How can a small protein grip a surface made partly of helices and partly of loops? The site on this target, a DUF5343 domain-containing protein from Candidatus Faecousia sp., mixes greasy side chains that favor burial with charged and polar groups that need water or a partner. Our 89-residue minibinder has to accommodate both. Every structure and binding outcome here comes from computation, and none has been measured.

Target sequence: MAEDKNKASYPMIPESNWWSMRNQFSKTLPSTVSVNYLKTLLALATDQAARNILSPLKSLGILDDDGHPTDLANLWRTDSTYGKACETMLNAIYPPELLGNL

Starting binder sequence: MTKEEKRKLYRKRALKLFKKLSKAVKKYVKENPNLTKEEKKVLDDFEKFYKEHIVPSLVDLLMATDGKFNDDDGFIILPLDALKEVLKR

Predicted complex (target, then binder):
């Protein structure tokens, strides 16, 4: 049976890159997150390594399809709303029954 | 190394990340004795979901990137951080 293909669609970002991005966003929110931006910020050697980070940031909803930070990015970069941003991502990406009736 | 040998190796790597998650969940439960049975069930269900779905997805990613995705750090903190926020309500 054609199966749920979202499994390349479960966004996966190395933890160190997640925190490096958030730390930078908390200081300065870029107008666009490009391959070159990621390579510089994260010290990535290749364009493909940067694309591997860009894709999950888009899938999480932190960036739109053009690489622009979203309203979710503003929640994510802010300590007082970080948890709400994470909850939003979790609800959007994982099956709803996983969270139960919390 | 054959495709099958690579996949077995990558599954072993992905299971290390699952073990880190499992350890972090156990630590959180120990540090938060006021968690209800419902809250503990959500953590258990997420742990099972990670093993059953996230681990295979990571294996596929490692296969697609010829083992070059940095999986030492994993994506373990995001799910637990999100669950902590849901549990705070």
């Amino acid at each position: 049976m054609a199966e749920d293909k979202n499994k390349a669609s479960y966004p996966m970002i190395p933890e160190s890159n997640w925190w490096s991005m958030r730390n930078q966003f908390s200081k300065t929110l870029p107008s666009t997150v490009s391959v070159n931006y990621l390579k510089t910020l994260l010290a990535l050697a290749t364009d493909q390594a940067a694309r591997n980070i860009l894709s999950p940031l888009k899938s999480l909803g932190i960036l739109d399809d053009d690489g622009h930070p979203t309203d979710l990015a503003n929640l994510w970069r802010t300590d007082s709303t970080y948890g709400k941003a994470c909850e939003t991502m979790l609800n959007a990406i994982y099956p709803p029954e996983l969270l139960g009736n919390l | 190394m054959t495709k099958e040998e690579k996949r077995k190796l990558y599954r072993k790597r992905a299971l290390k990340l699952f073990k880190k998650l499992s350890k972090a969940v156990k630590k959180y439960v120990k540090e938060n004795p006021n968690l209800t049975k419902e809250e503990k069930k959500v953590l258990d269900d997420f742990e099972k979901f990670y093993k059953e779905h996230i681990v295979p997805s990571l294996v596929d990613l490692l296969m697609a990137t010829d083992g070059k995705f940095n999986d030492d750090d994993g994506f373990i903190i995001l799910p637990l951080d999100a669950l902590k926020e849901v549990l705070k309500r």

Mutations are always in the binder. Each variant is built on, and compared with, the current lead, which at first is the starting design.

What happens with F49K/A82N? The binder's Phe49, in helix 2, rests against target Tyr10, Tyr94, Pro95 and Leu98, while its Ala82, in helix 3, meets target Cys86 and Leu90. The pair is predicted to be severely damaging, and no reliable complex emerges. Putting charged or polar groups into these nonpolar surroundings probably costs too much, though either mutation could be responsible.

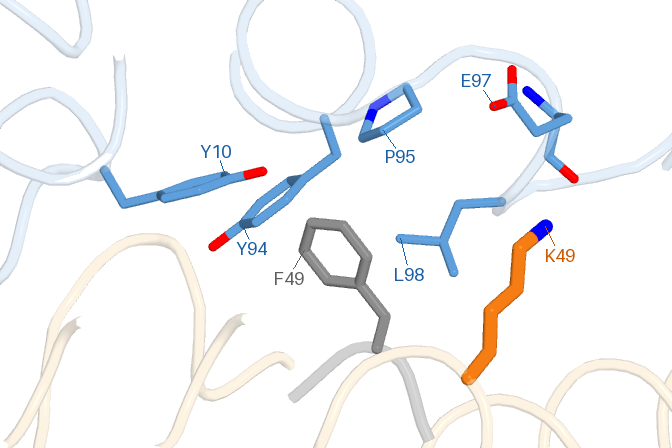
F49K near target Tyr10, Tyr94, Pro95 and Leu98, with the variant overlaid on the earlier pose (old side chain gray, new orange, target residues blue). The close-ups each come from a single predicted structure, whose polar contacts are dashed; the text counts only contacts that most of the models share.

How does V55F/L78F fare? Val55 has no lasting contact with the target, whereas Leu78 in helix 3 lies against target Trp18, Leu60 and Met89. The variant is predicted to be tolerated, with no clear gain, so it is set aside. Phe55 stays out of the interface, and Phe78 finds target Ile93 and Tyr94 instead, perhaps trading one hydrophobic contact for another of similar worth.

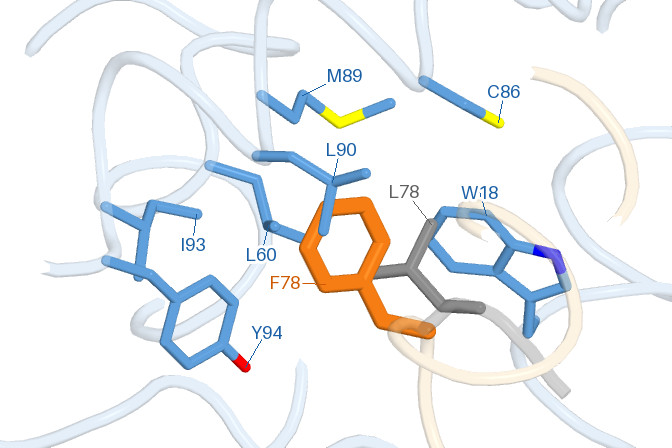
L78F among target Trp18, Leu60, Met89, Ile93 and Tyr94.

What about F49L/V86I, which keeps both positions nonpolar? Phe49 sits in the target's Tyr10, Tyr94, Pro95 and Leu98 cluster, and Val86 in helix 3 touches target Glu87 and Leu102. These mutations are predicted to destabilize the complex greatly, leaving its arrangement uncertain. Shape may matter as much as greasiness at one or both positions.

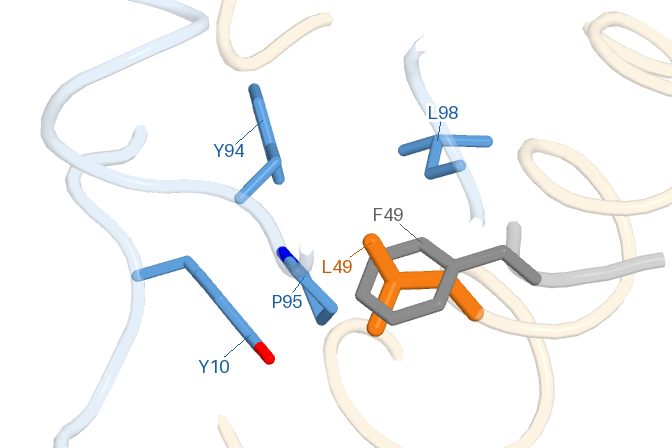
F49L beside target Tyr10, Tyr94, Pro95 and Leu98.

What does E38Y/F49Y/I54M/N70L do? Besides altering Phe49 in its cluster, it replaces Ile54, which touches target Tyr10, Asn70, which grazes target Pro14, and Glu38, which has no regular partner. It is predicted to impair binding sharply, and no dependable docking is found. Tyrosine's hydroxyl may fit poorly at 49, but the other mutations cloud that reading.

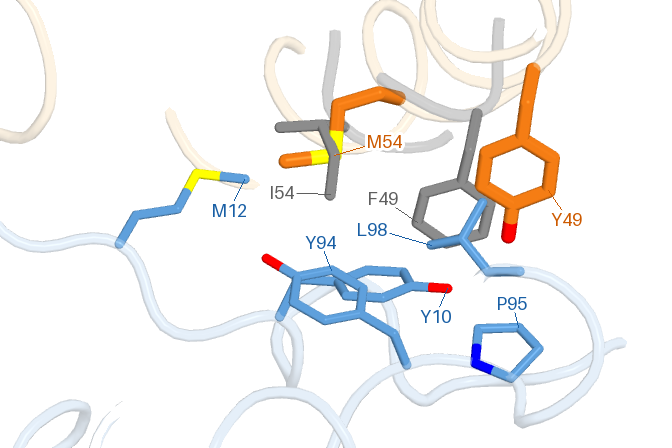
F49Y and I54M near target Tyr10, Met12, Tyr94, Pro95 and Leu98, with the variant overlaid on the earlier pose.

And F49Y/F75Y/E85L/V86E? Along with Phe49, this changes the binder's loop residue Phe75, lying on target Met12 and Ile13, Glu85, on target Gly83, and Val86, on target Glu87 and Leu102. The prediction is heavy damage, again without a trustworthy structure. Tyr49 is a recurring suspect, and the new Glu86 could also repel the target's Glu87.

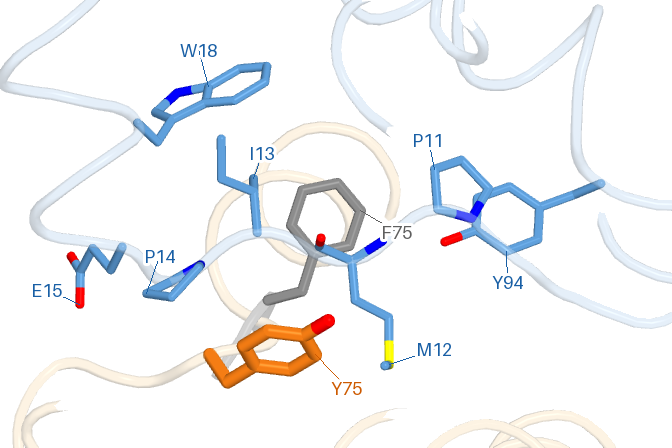
F75Y near target Pro11, Met12, Ile13, Pro14 and Glu15.

What follows from L58Y/A82L? Leu58 in helix 2 contacts target Met12, and the small Ala82 contacts target Cys86 and Leu90. This variant is predicted to improve binding and becomes the current lead. Tyr58 still meets Met12, while Leu82 keeps alanine's partners and reaches target Trp18 too. Fuller hydrophobic packing at 82 is a plausible cause, although neither mutation is tested alone.

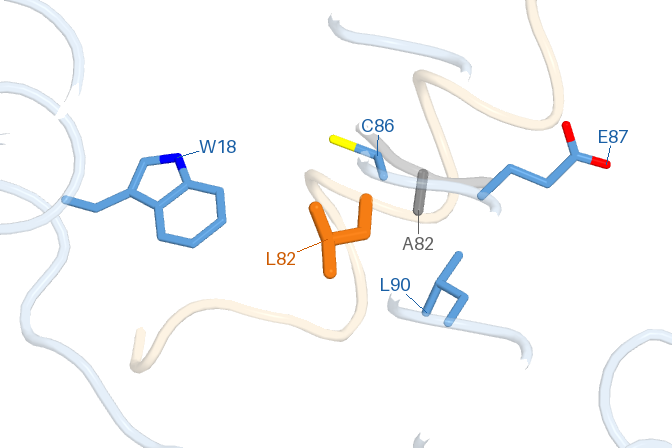
A82L among target Trp18, Cys86, Glu87 and Leu90.

What if E85G removes a side chain altogether? In the current lead, Glu85 presses against target Tyr82 and Cys86. The mutation is predicted to stabilize the complex greatly and is carried forward. Gly85 only brushes the target, but the binder's Leu82 now reaches target Met89, its Val86 target Cys86, and its Ser57 target Tyr10. Shedding a bulky, charged group probably lets helix 3 settle more snugly, outweighing glycine's usual cost to a helix.

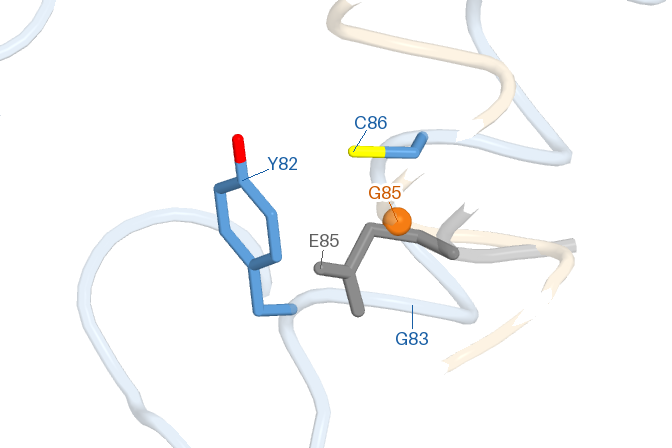
E85G facing target Tyr82, Gly83 and Cys86.

Where does D45A/P56D/Y58F/G85E take us? Asp45 in helix 2 grazes target Leu98, Pro56 has no stable contact, Tyr58 lies on target Met12, and Gly85 skims target Tyr82, Gly83 and Cys86. The combination is predicted to be strongly damaging. Phe58 keeps Met12, but Glu85 presses on the target helix again, and the binder's Val86 loses target Cys86. That fits the idea of crowding at 85 without clearing the other mutations.

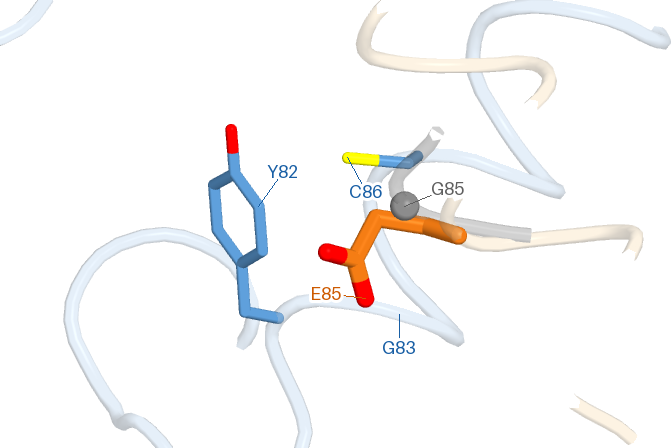
G85E facing target Tyr82, Gly83 and Cys86.

What is the effect of I76A? Ile76, in the binder's loop before helix 3, packs against target Met12 and Ile13. Trimming it is predicted to be tolerated, leaving binding about the same and the current lead in place. Ala76 makes no lasting contact, while the binder's Glu38 picks up target Asn101 and Leu102. The isoleucine's packing seems dispensable or easily offset.

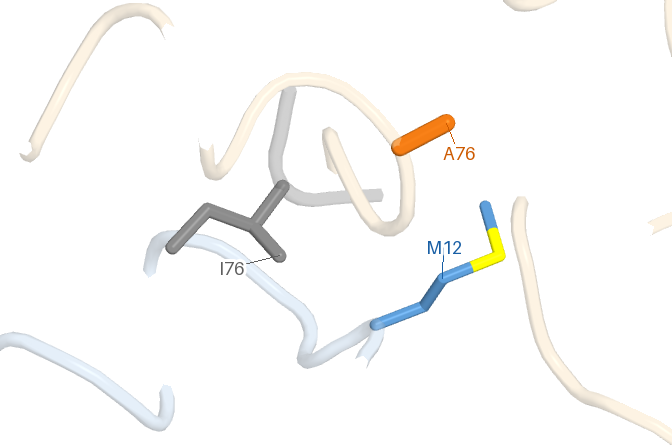
I76A near target Met12, with the old binder overlaid on the new pose.

How does the complex respond to E38A/F46A/F75Y/L78Q? Glu38 grazes target Asn101, and Phe46 in helix 2 nestles among target Leu90, Tyr94, Leu98 and Leu99. Phe75 covers target Met12 and Pro14, and Leu78 meets target Pro11 and Leu60. The variant is predicted to impair binding. Ala38 loses touch, Ala46 and Tyr75 keep only glancing contacts, and Gln78 shifts to target Tyr94. Thinner hydrophobic packing in several places is the likely cause.

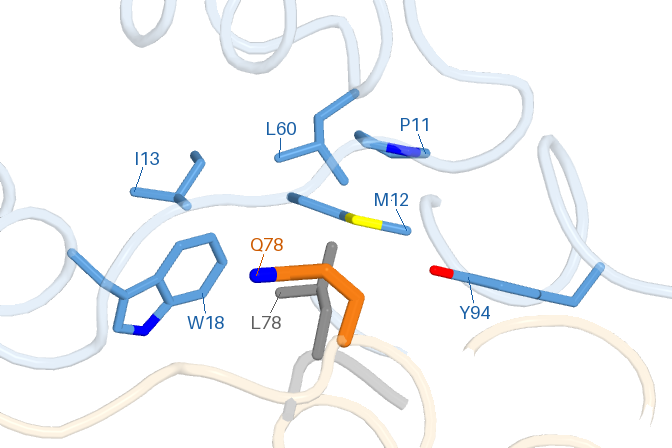
L78Q among target Pro11, Met12, Ile13, Trp18, Leu60 and Tyr94.

What does D45A do by itself? Asp45 makes just a light contact with target Leu98. Its replacement is predicted to destabilize the complex substantially. Ala45 grazes Leu98 as before, yet the neighboring Phe46 loses target Leu90, Leu98 and Leu99. That lost packing may account for the damage, but the contacts do not explain why it occurs. D45A may thus have contributed to the earlier result with G85E.

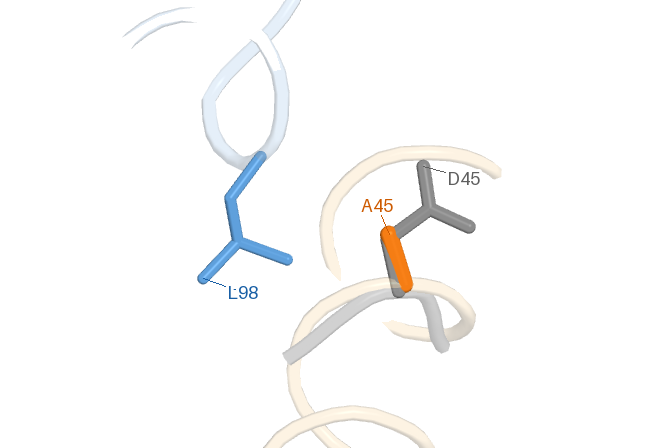
D45A next to target Leu98.

What comes of D45A/I76A/I77L/D81N? Asp45 skims target Leu98, and Ile76 lies on target Met12 and Ile13. In helix 3, Ile77 has no regular partner, and Asp81 sits near the like-charged target Glu15. Together the mutations are predicted to be advantageous, and all four enter the current lead. Ala45 still skims Leu98 and Ala76 lets go. Leu77 brushes target Glu15, Asn81 brushes target Trp18 and Tyr82, and the binder's Leu61 and Thr65 gain target Asn6. Since neither alanine helps alone, relief of charge repulsion at 81 is an attractive explanation, though it is not isolated. The effect of D45A appears to depend on context.

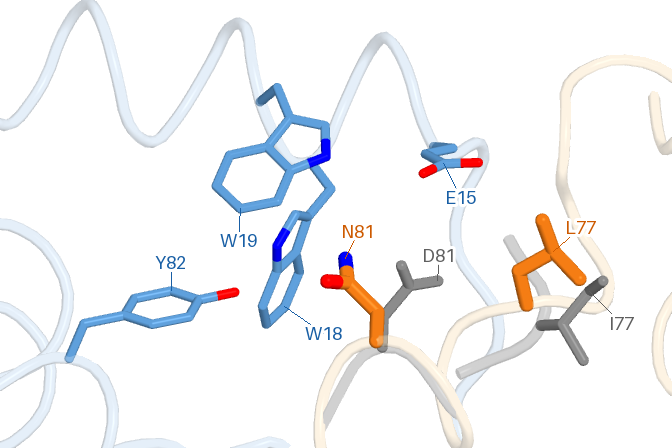
D81N and I77L near target Glu15, Trp18, Trp19 and Tyr82.

What does F49I yield? Phe49 still spans target Tyr10, Tyr94, Pro95 and Leu98. This single mutation is predicted to impair binding severely. Ile49 touches target Pro95, Glu97 and Leu98 but neither tyrosine, and the binder's Phe46 loses target Leu90, Tyr94 and Leu99. A flat, wholly nonpolar ring seems to be needed here, consistent with the poor predictions for every variant bearing lysine, leucine or tyrosine at 49.

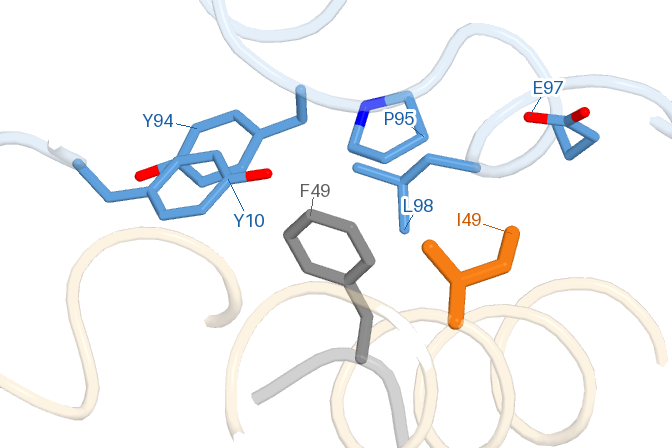
F49I among target Tyr10, Tyr94, Pro95, Glu97 and Leu98.

How about S57E/F75Q? Ser57 in helix 2 touches target Tyr10, and Phe75 covers target Met12, Ile13 and Pro14. The pair is predicted to destabilize the complex. Glu57 adds a hydrogen bond to the backbone of target Ser9 and Gln75 keeps the ring's partners, but the binder's Asp73 loses its hydrogen bond to target Ser16. A polar amide may cover this nonpolar stretch less well, though Glu57 could share the blame.

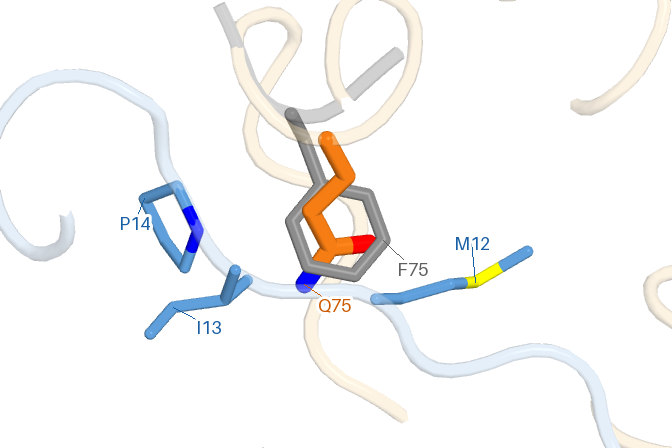
F75Q against target Met12, Ile13 and Pro14.

What results from L9K/E38D/Y58N/L78D? Leu9 in helix 1 has no persistent contact, Glu38 hydrogen-bonds to the backbone of target Asn101, and Tyr58 rests on target Met12. Leu78 packs among target Pro11, Ile13, Trp18 and Leu60. This variant is predicted to be damaging. Lys9 stays clear, Asp38 loses the hydrogen bond, and Asn58 only grazes Met12. Asp78 meets target Met12 and bonds to the backbone of Ile13, which probably cannot repay leucine's lost packing.

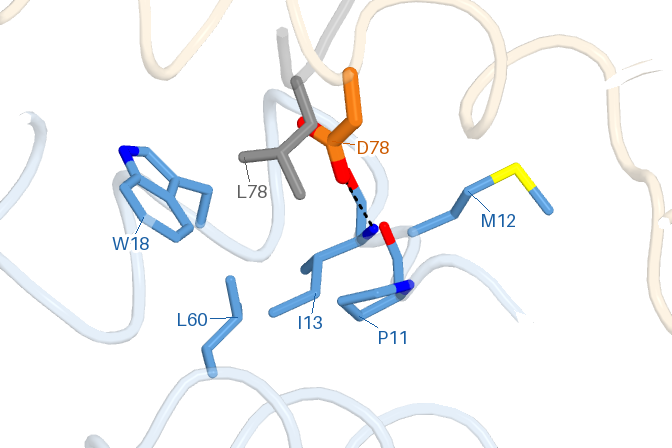
L78D among target Pro11, Met12, Ile13, Trp18 and Leu60.

What happens with F46Y/T65Q/P79W/V86Q? Phe46 sits among target Leu90, Tyr94, Leu98 and Leu99, Thr65 touches target Asn6, Pro79 meets target Tyr94, and Val86 meets target Cys86 and Glu87. The set is predicted to impair binding greatly, and no credible arrangement is found. Added polarity at 46 or 86, or bulk at 79, could be responsible.

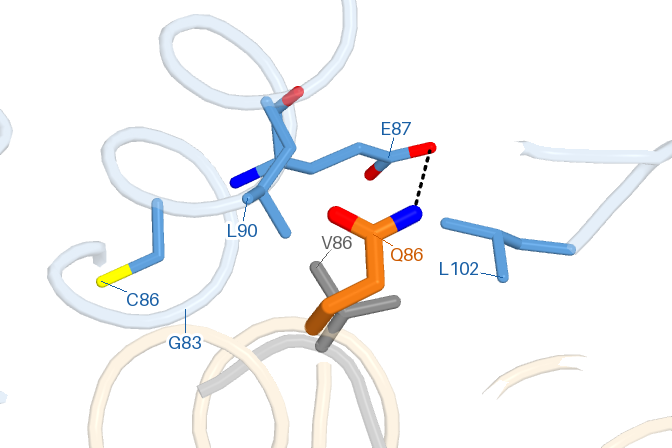
V86Q near target Gly83, Cys86, Glu87, Leu90 and Leu102.

The best design overall therefore carries D45A/L58Y/I76A/I77L/D81N/A82L/E85G. It is predicted to bind far better than the starting design, with a confidently modelled interface.

Final binder sequence: MTKEEKRKLYRKRALKLFKKLSKAVKKYVKENPNLTKEEKKVLDAFEKFYKEHIVPSYVDLLMATDGKFNDDDGFALLPLNLLKGVLKR

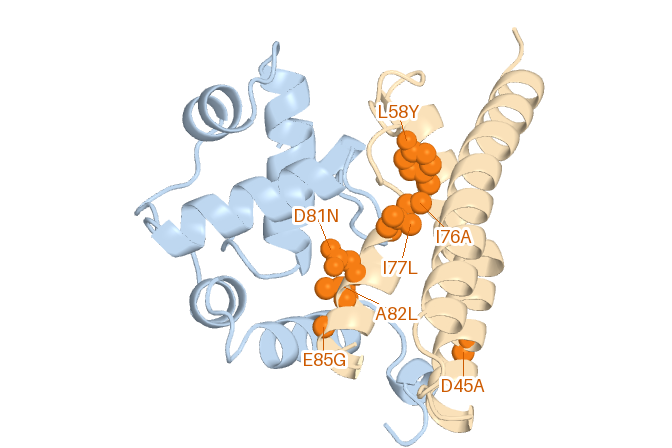
The whole final complex, with the target pale blue, the binder pale orange and side chains that differ from the start as orange spheres.

So what does this target want? The predictions favor phenylalanine at binder position 49, against target Tyr10, Tyr94, Pro95 and Leu98, with Phe46 beside it on target Leu90 and Leu99. They also favor hydrophobic side chains at binder positions 78 and 82 near target Trp18, a tiny residue at 85 facing the target helix, and probably a neutral one at 81 near target Glu15. The binder's Phe75 and Tyr58 cover target Met12, its Val86 meets target Cys86, and its Asp73 and Glu38 supply hydrogen bonds to target Ser16 and Asn101, respectively.

The clearest things to avoid are replacing Phe49, putting glutamate at 85, and removing Asp45 without accompanying changes. Variants with polar replacements at binder positions 46, 75, 78, 82 or 86 are also predicted to bind worse, though each carries other mutations too.